Target, the Rho termination factor N-terminal domain-containing protein from Paenibacillus: MPKVLKDFRDRHTRKIYRIDSDYDVTNEDYLKHLQNLGYVEVDLEDMTKEELLDYAKAKEIGGVNATMKKADILETIKAVP

Starting antibody Fv: VH: QVQLQQSGAELVKPGASVKLSCKASGYTFTSYDMYWVKQRPGQGLEWIGEIFPKDGETNFNEKFKSKATLTVDKSSSTAYMQLSSLTSEDSAVYYCTREEVPDYWGQGTLVTVSA VL: DIQMTQSPASLSVSVGETVTITCRASENIYLSLAWYQQKQGKSPQLLVYAAFKLADGVPSRFSGSGSGTQYSLKINSLQSEDFGSYYCQHLRLDSSTFGGGTKLEIK

Heavy-chain residues carry H:, light-chain residues L:, and target residues no prefix; numbering runs sequentially along each chain. All structures and binding outcomes here were predicted by computation, not measured.

The site had three parts. A basic stretch around R9, R11 and R14 faced acidic heavy-chain residues. A helix bearing H33, N36 and L37, with F8 and Y39 nearby, met CDR-H3 and the light chain. Another helix, from E51 to A58, lay against CDR-L2 and the adjoining framework. The starting antibody was the first incumbent, the design to beat.

Design 1 made the replacement L:R92S in CDR-L3, where the arginine only grazed L37 and Y39. Predicted binding was much weaker. No reliable pose emerged, and such faint contacts did not explain the loss; the arginine may have supported its loop.

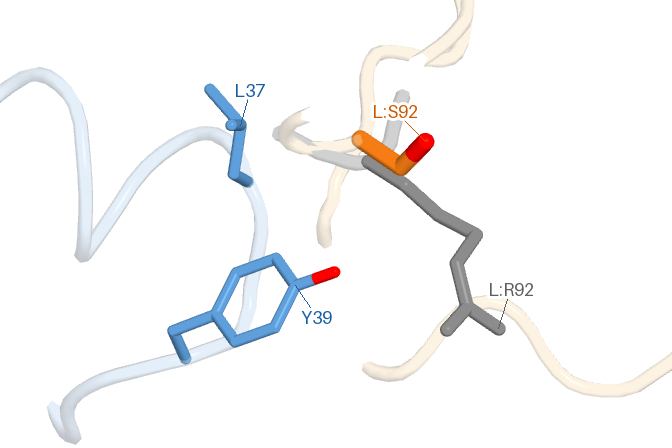
L:R92S beside L37 and Y39, with the old side chain gray, the new one orange and target residues blue. Only one of the repeated predictions is pictured each time, with dashes for its possible hydrogen bonds; some don't hold up in repeat predictions, and the text doesn't count them.

Design 2 combined H:E100Q in CDR-H3 with L:K53F in CDR-L2. The glutamate had paired with R11 and rested on H33; the lysine had paired with E51 and hydrogen-bonded to N36. The design outperformed the start in silico and became the incumbent. H:Q100 kept the H33 contact, while H:E50 and H:E57 took up salt bridges to R11. L:F53 lay against M47, E51 and Y55. Burying a nonpolar ring there may have been worth more than an exposed ion pair, but neither replacement was tested alone.

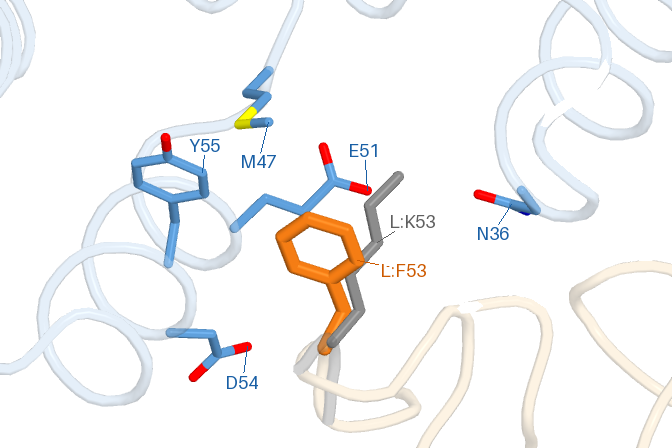
L:K53F among N36, M47, E51, D54 and Y55.

Design 3 added a hydroxyl to that ring on M47, E51 and Y55, through L:F53Y. It was a far poorer predicted binder. With no dependable pose, the reason could only be inferred: the hydroxyl may have lacked room or a hydrogen-bond partner.

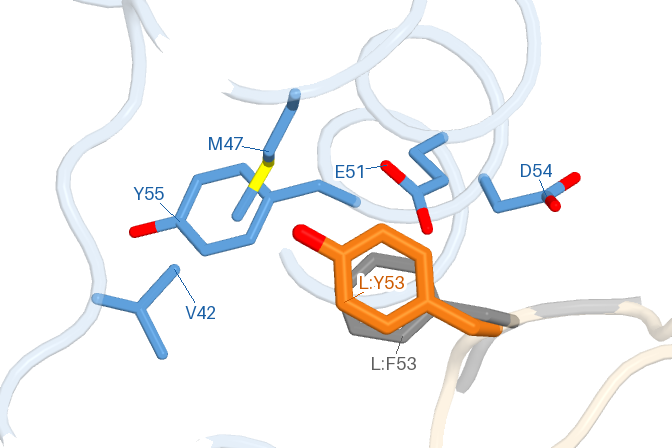
L:F53Y laid onto the earlier design's pose, with M47, E51, D54 and Y55.

Design 4 tried L:S32R in CDR-L1, where the serine sat against L37. By the model, it was much less likely to bind. The complex could not be placed with confidence, plausibly because a long, charged side chain did not fit so close to the helix end.

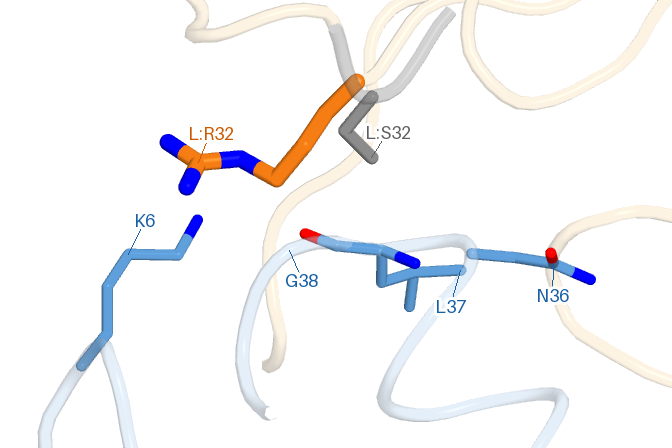
L:S32R laid onto the earlier design's pose, near K6, N36, L37 and G38.

Design 5 brought together H:F52Y, H:Q100L and L:S32T. The original residues had touched R11 and H12, H33, and L37, respectively. The set was expected to hurt badly. No trustworthy pose remained. Threonine's extra methyl might have crowded L37, consistent with design 4, but any of the three could have been responsible.

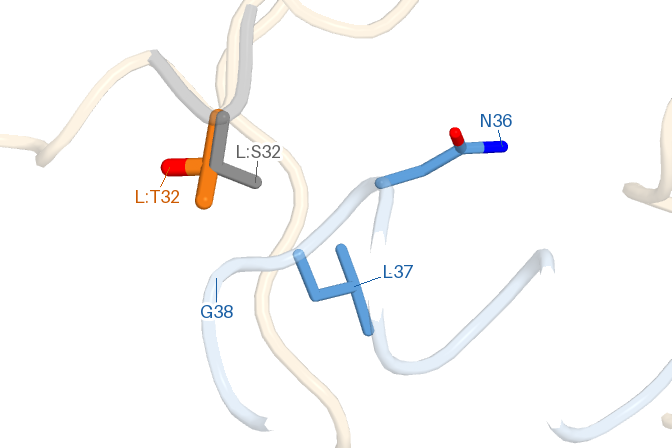
L:S32T next to N36, L37 and G38.

Design 6 tested H:K54N in CDR-H2, where the lysine hydrogen-bonded to the backbone of H12. Predicted binding was essentially unchanged, and the incumbent stayed. The asparagine made no lasting contact, suggesting that the bond had contributed little.

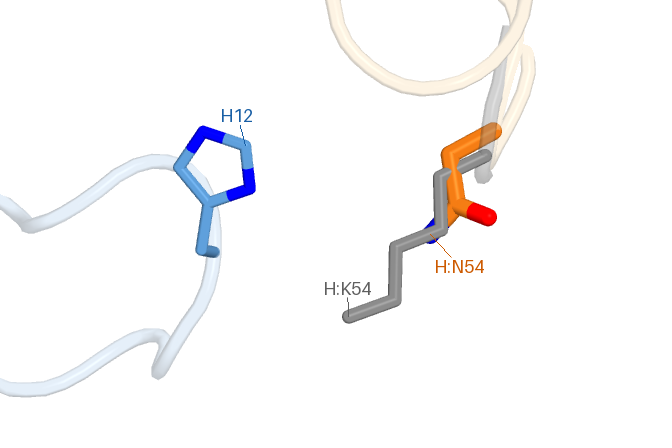
H:K54N near H12.

Design 7 introduced H:E99L in CDR-H3, at a glutamate with no steady hold on the target. It was a better predicted binder and became the incumbent. The leucine only brushed H33, and H:E57 lost its salt bridge to R9, so contacts did not account for the gain. A medium-sized nonpolar side chain may have seated the loop better than a charged one.

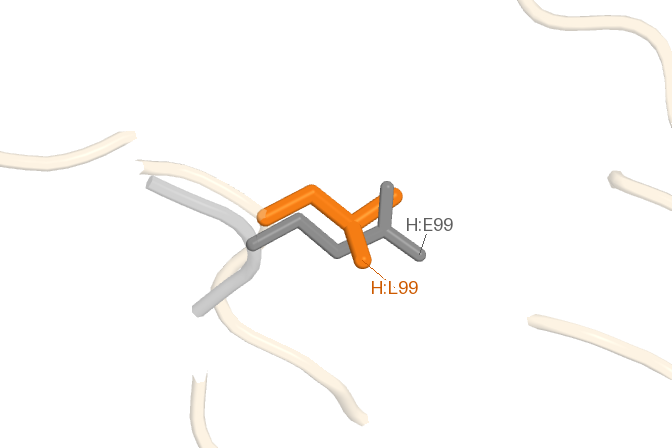
H:E99L, with no target residue close enough to be drawn.

Design 8 paired L:A50P with L:L93E. The alanine had rested on N36; the leucine had nestled among F8, L34, L37 and Y39, with a backbone hydrogen bond to Y39. The pair underperformed severely in silico. No convincing pose was found. Burying a carboxylate in a hydrophobic pocket is costly, and proline could have distorted CDR-L2, so either was a plausible cause.

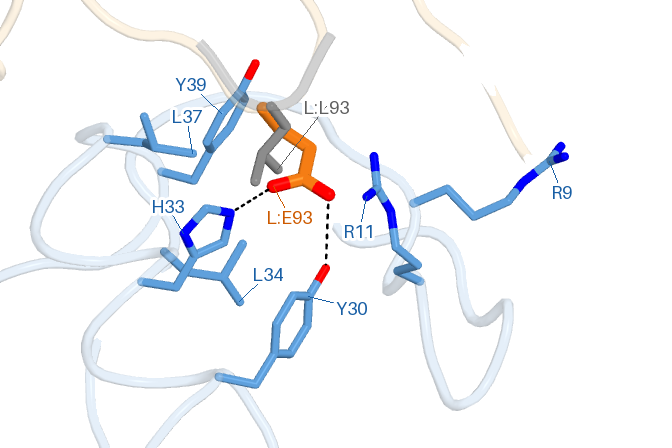
L:L93E with surrounding residues including L34, L37 and Y39.

Design 9 carried H:F52E, L:A50N and L:R92Y. These positions had lain against R11 and H12, against N36, and loosely beside L37 and Y39. Predicted binding was far weaker. The pose was again uncertain, and the blame could not be divided, although positions L:50 and L:92 had both featured in earlier losses.

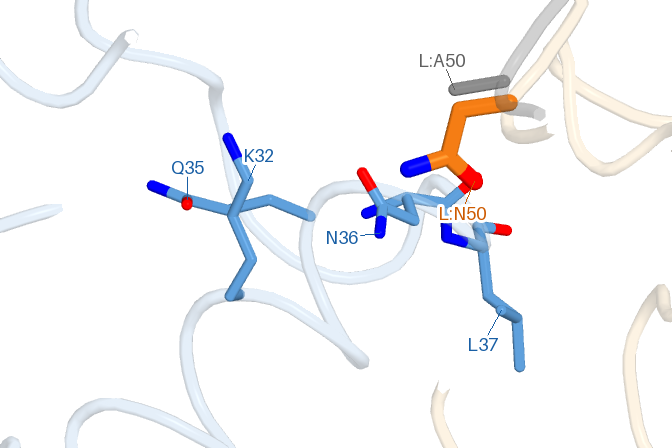
L:A50N laid onto the earlier design's pose, near K32, Q35, N36 and L37.

Design 10 lengthened an acid that paired with R11, through H:D33E in CDR-H1. It was expected neither to help nor to hurt, and was not kept. The glutamate preserved the salt bridge and also lay along R11, while H:E57 lost its pairing with R14. Either acid apparently served.

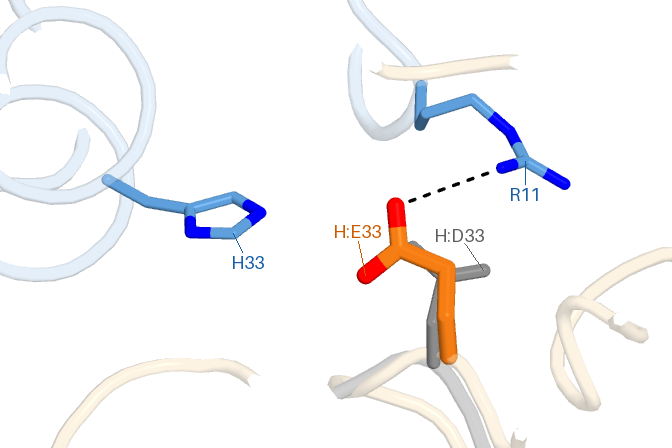
H:D33E with R11 and H33.

Design 11 combined H:Y32K, H:I51D and H:F52H. The tyrosine had hydrogen-bonded to D29, the isoleucine had skimmed R11, and the phenylalanine had covered R11 and H12. It was about as likely to bind as the incumbent, by the model, and was set aside. H:K32 and H:H52 made only glancing contacts and H:D51 no steady one. H:D33 gained packing on R11, while H:E57 let go of it. This edge seemed tolerant, though opposing effects might have cancelled.

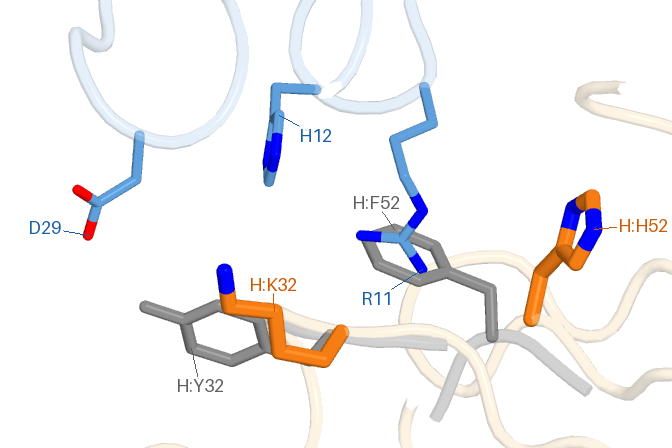
H:F52H and H:Y32K with R11, H12 and D29.

Design 12 joined H:D33E, H:Q100Y and L:F52L. The aspartate had paired with R11, the glutamine had touched H33, and the phenylalanine had lain on A58 and K59. It outperformed the incumbent in silico, and all three replacements were carried forward. H:Y100 spread across D29, Y30 and H33, and H:Y32 gained packing on D29. H:E33 held R11, and L:L52 kept only A58. Since H:D33E alone had been neutral, the tyrosine's broader coverage was an attractive explanation, but it was never isolated.

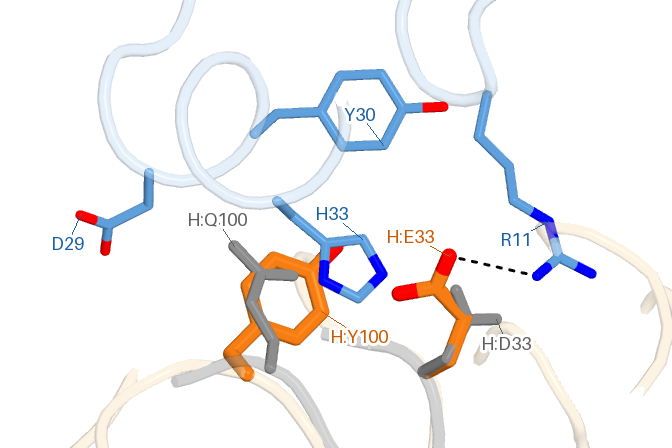
H:Q100Y and H:D33E with R11, D29, Y30 and H33.

Design 13 made H:Y32H and H:L99N, at a tyrosine that bonded to and rested on D29 and a leucine that brushed H33. It was a much poorer predicted binder. The histidine kept the hydrogen bond without the packing, and the asparagine still grazed H33. Restoring polarity at H:99 may have undone the gain of design 7, though the histidine could also have contributed.

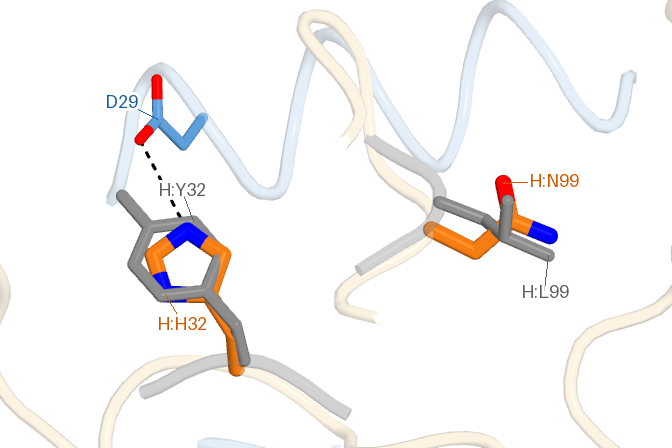
H:Y32H and H:L99N, with D29.

Design 14 tried L:L54W and L:L91I. The first leucine had packed against D54 and bonded to it through the backbone; the second had touched L37. The model rated binding far less likely. L:I91 still reached L37, but L:W54 lay on E50 instead. Three neighbouring contacts vanished: L:Y49's hydrogen bond to E51, L:F53's packing on Y55 and L:S60's backbone bond to K57. The bulky indole may have displaced this helix, although the isoleucine was not cleared.

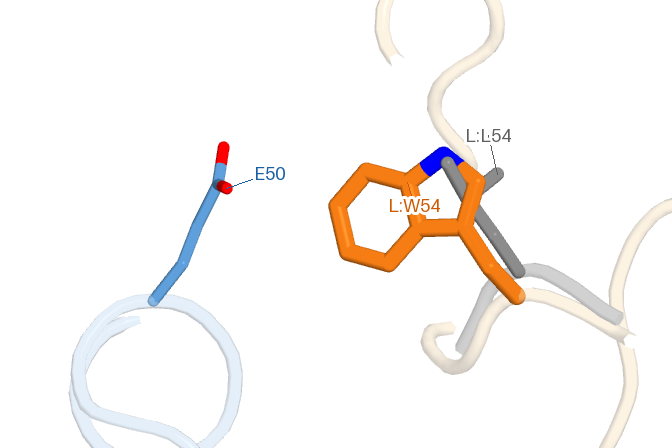
L:L54W near E50, with the old binder laid onto the new pose.

Design 15 paired H:N59D with L:R92V, at residues that lightly touched R11, and L37 and Y39, respectively. Predicted binding was weaker. The aspartate gained a salt bridge to R11 and the valine packed on Y39, but L:F53 lost Y55. R11 already had acidic partners, so another may have added too little to offset losing the arginine.

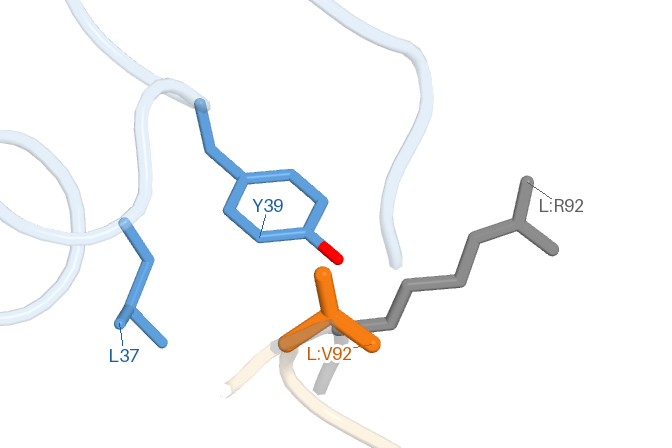
L:R92V beside L37 and Y39.

Design 16 tested H:L99Y, at the leucine that just reached H33. The replacement was expected to hurt greatly. The tyrosine found no stable target contact. Taken with the glutamate and asparagine results, this suggested a position shaping CDR-H3 that preferred a moderate, nonpolar side chain.

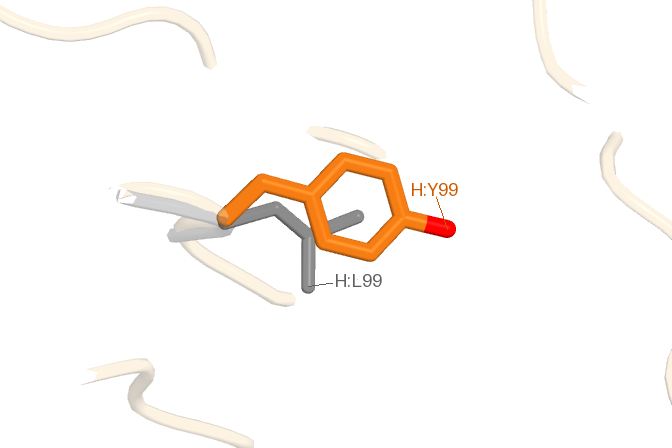
H:L99Y, with no target residue near enough to be shown.

The best was design 12, a far better predicted binder than the start, with a confidently modelled interface. It carried H:D33E, H:E99L, H:E100Y, L:F52L and L:K53F.

Its sequence: VH: QVQLQQSGAELVKPGASVKLSCKASGYTFTSYEMYWVKQRPGQGLEWIGEIFPKDGETNFNEKFKSKATLTVDKSSSTAYMQLSSLTSEDSAVYYCTRLYVPDYWGQGTLVTVSA VL: DIQMTQSPASLSVSVGETVTITCRASENIYLSLAWYQQKQGKSPQLLVYAALFLADGVPSRFSGSGSGTQYSLKINSLQSEDFGSYYCQHLRLDSSTFGGGTKLEIK

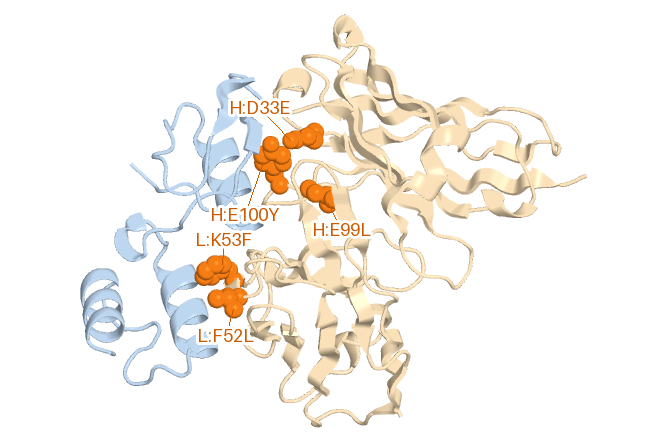
The whole final complex, target pale blue and binder pale orange, with side chains that differ from the start as orange spheres.

Overall, the predictions favored acids at H:33 and H:50 around R11, with no evident benefit from adding another. Along the central helix they favored tyrosine at H:100 over D29, Y30 and H33, with leucine beside it at H:99. Around N36 and L37, the preferred designs kept small residues at L:32 and L:50, leucine at L:91, arginine at L:92, and L:L93 in its hydrophobic pocket. On the other helix they favored phenylalanine at L:53 against M47 and Y55, and leucine at L:54.

The clearest things to avoid, each tested alone, were tyrosine at L:53 or H:99, arginine at L:32 and serine at L:92. Charge at L:93 and bulk at L:54 were suspect, but appeared only in combinations.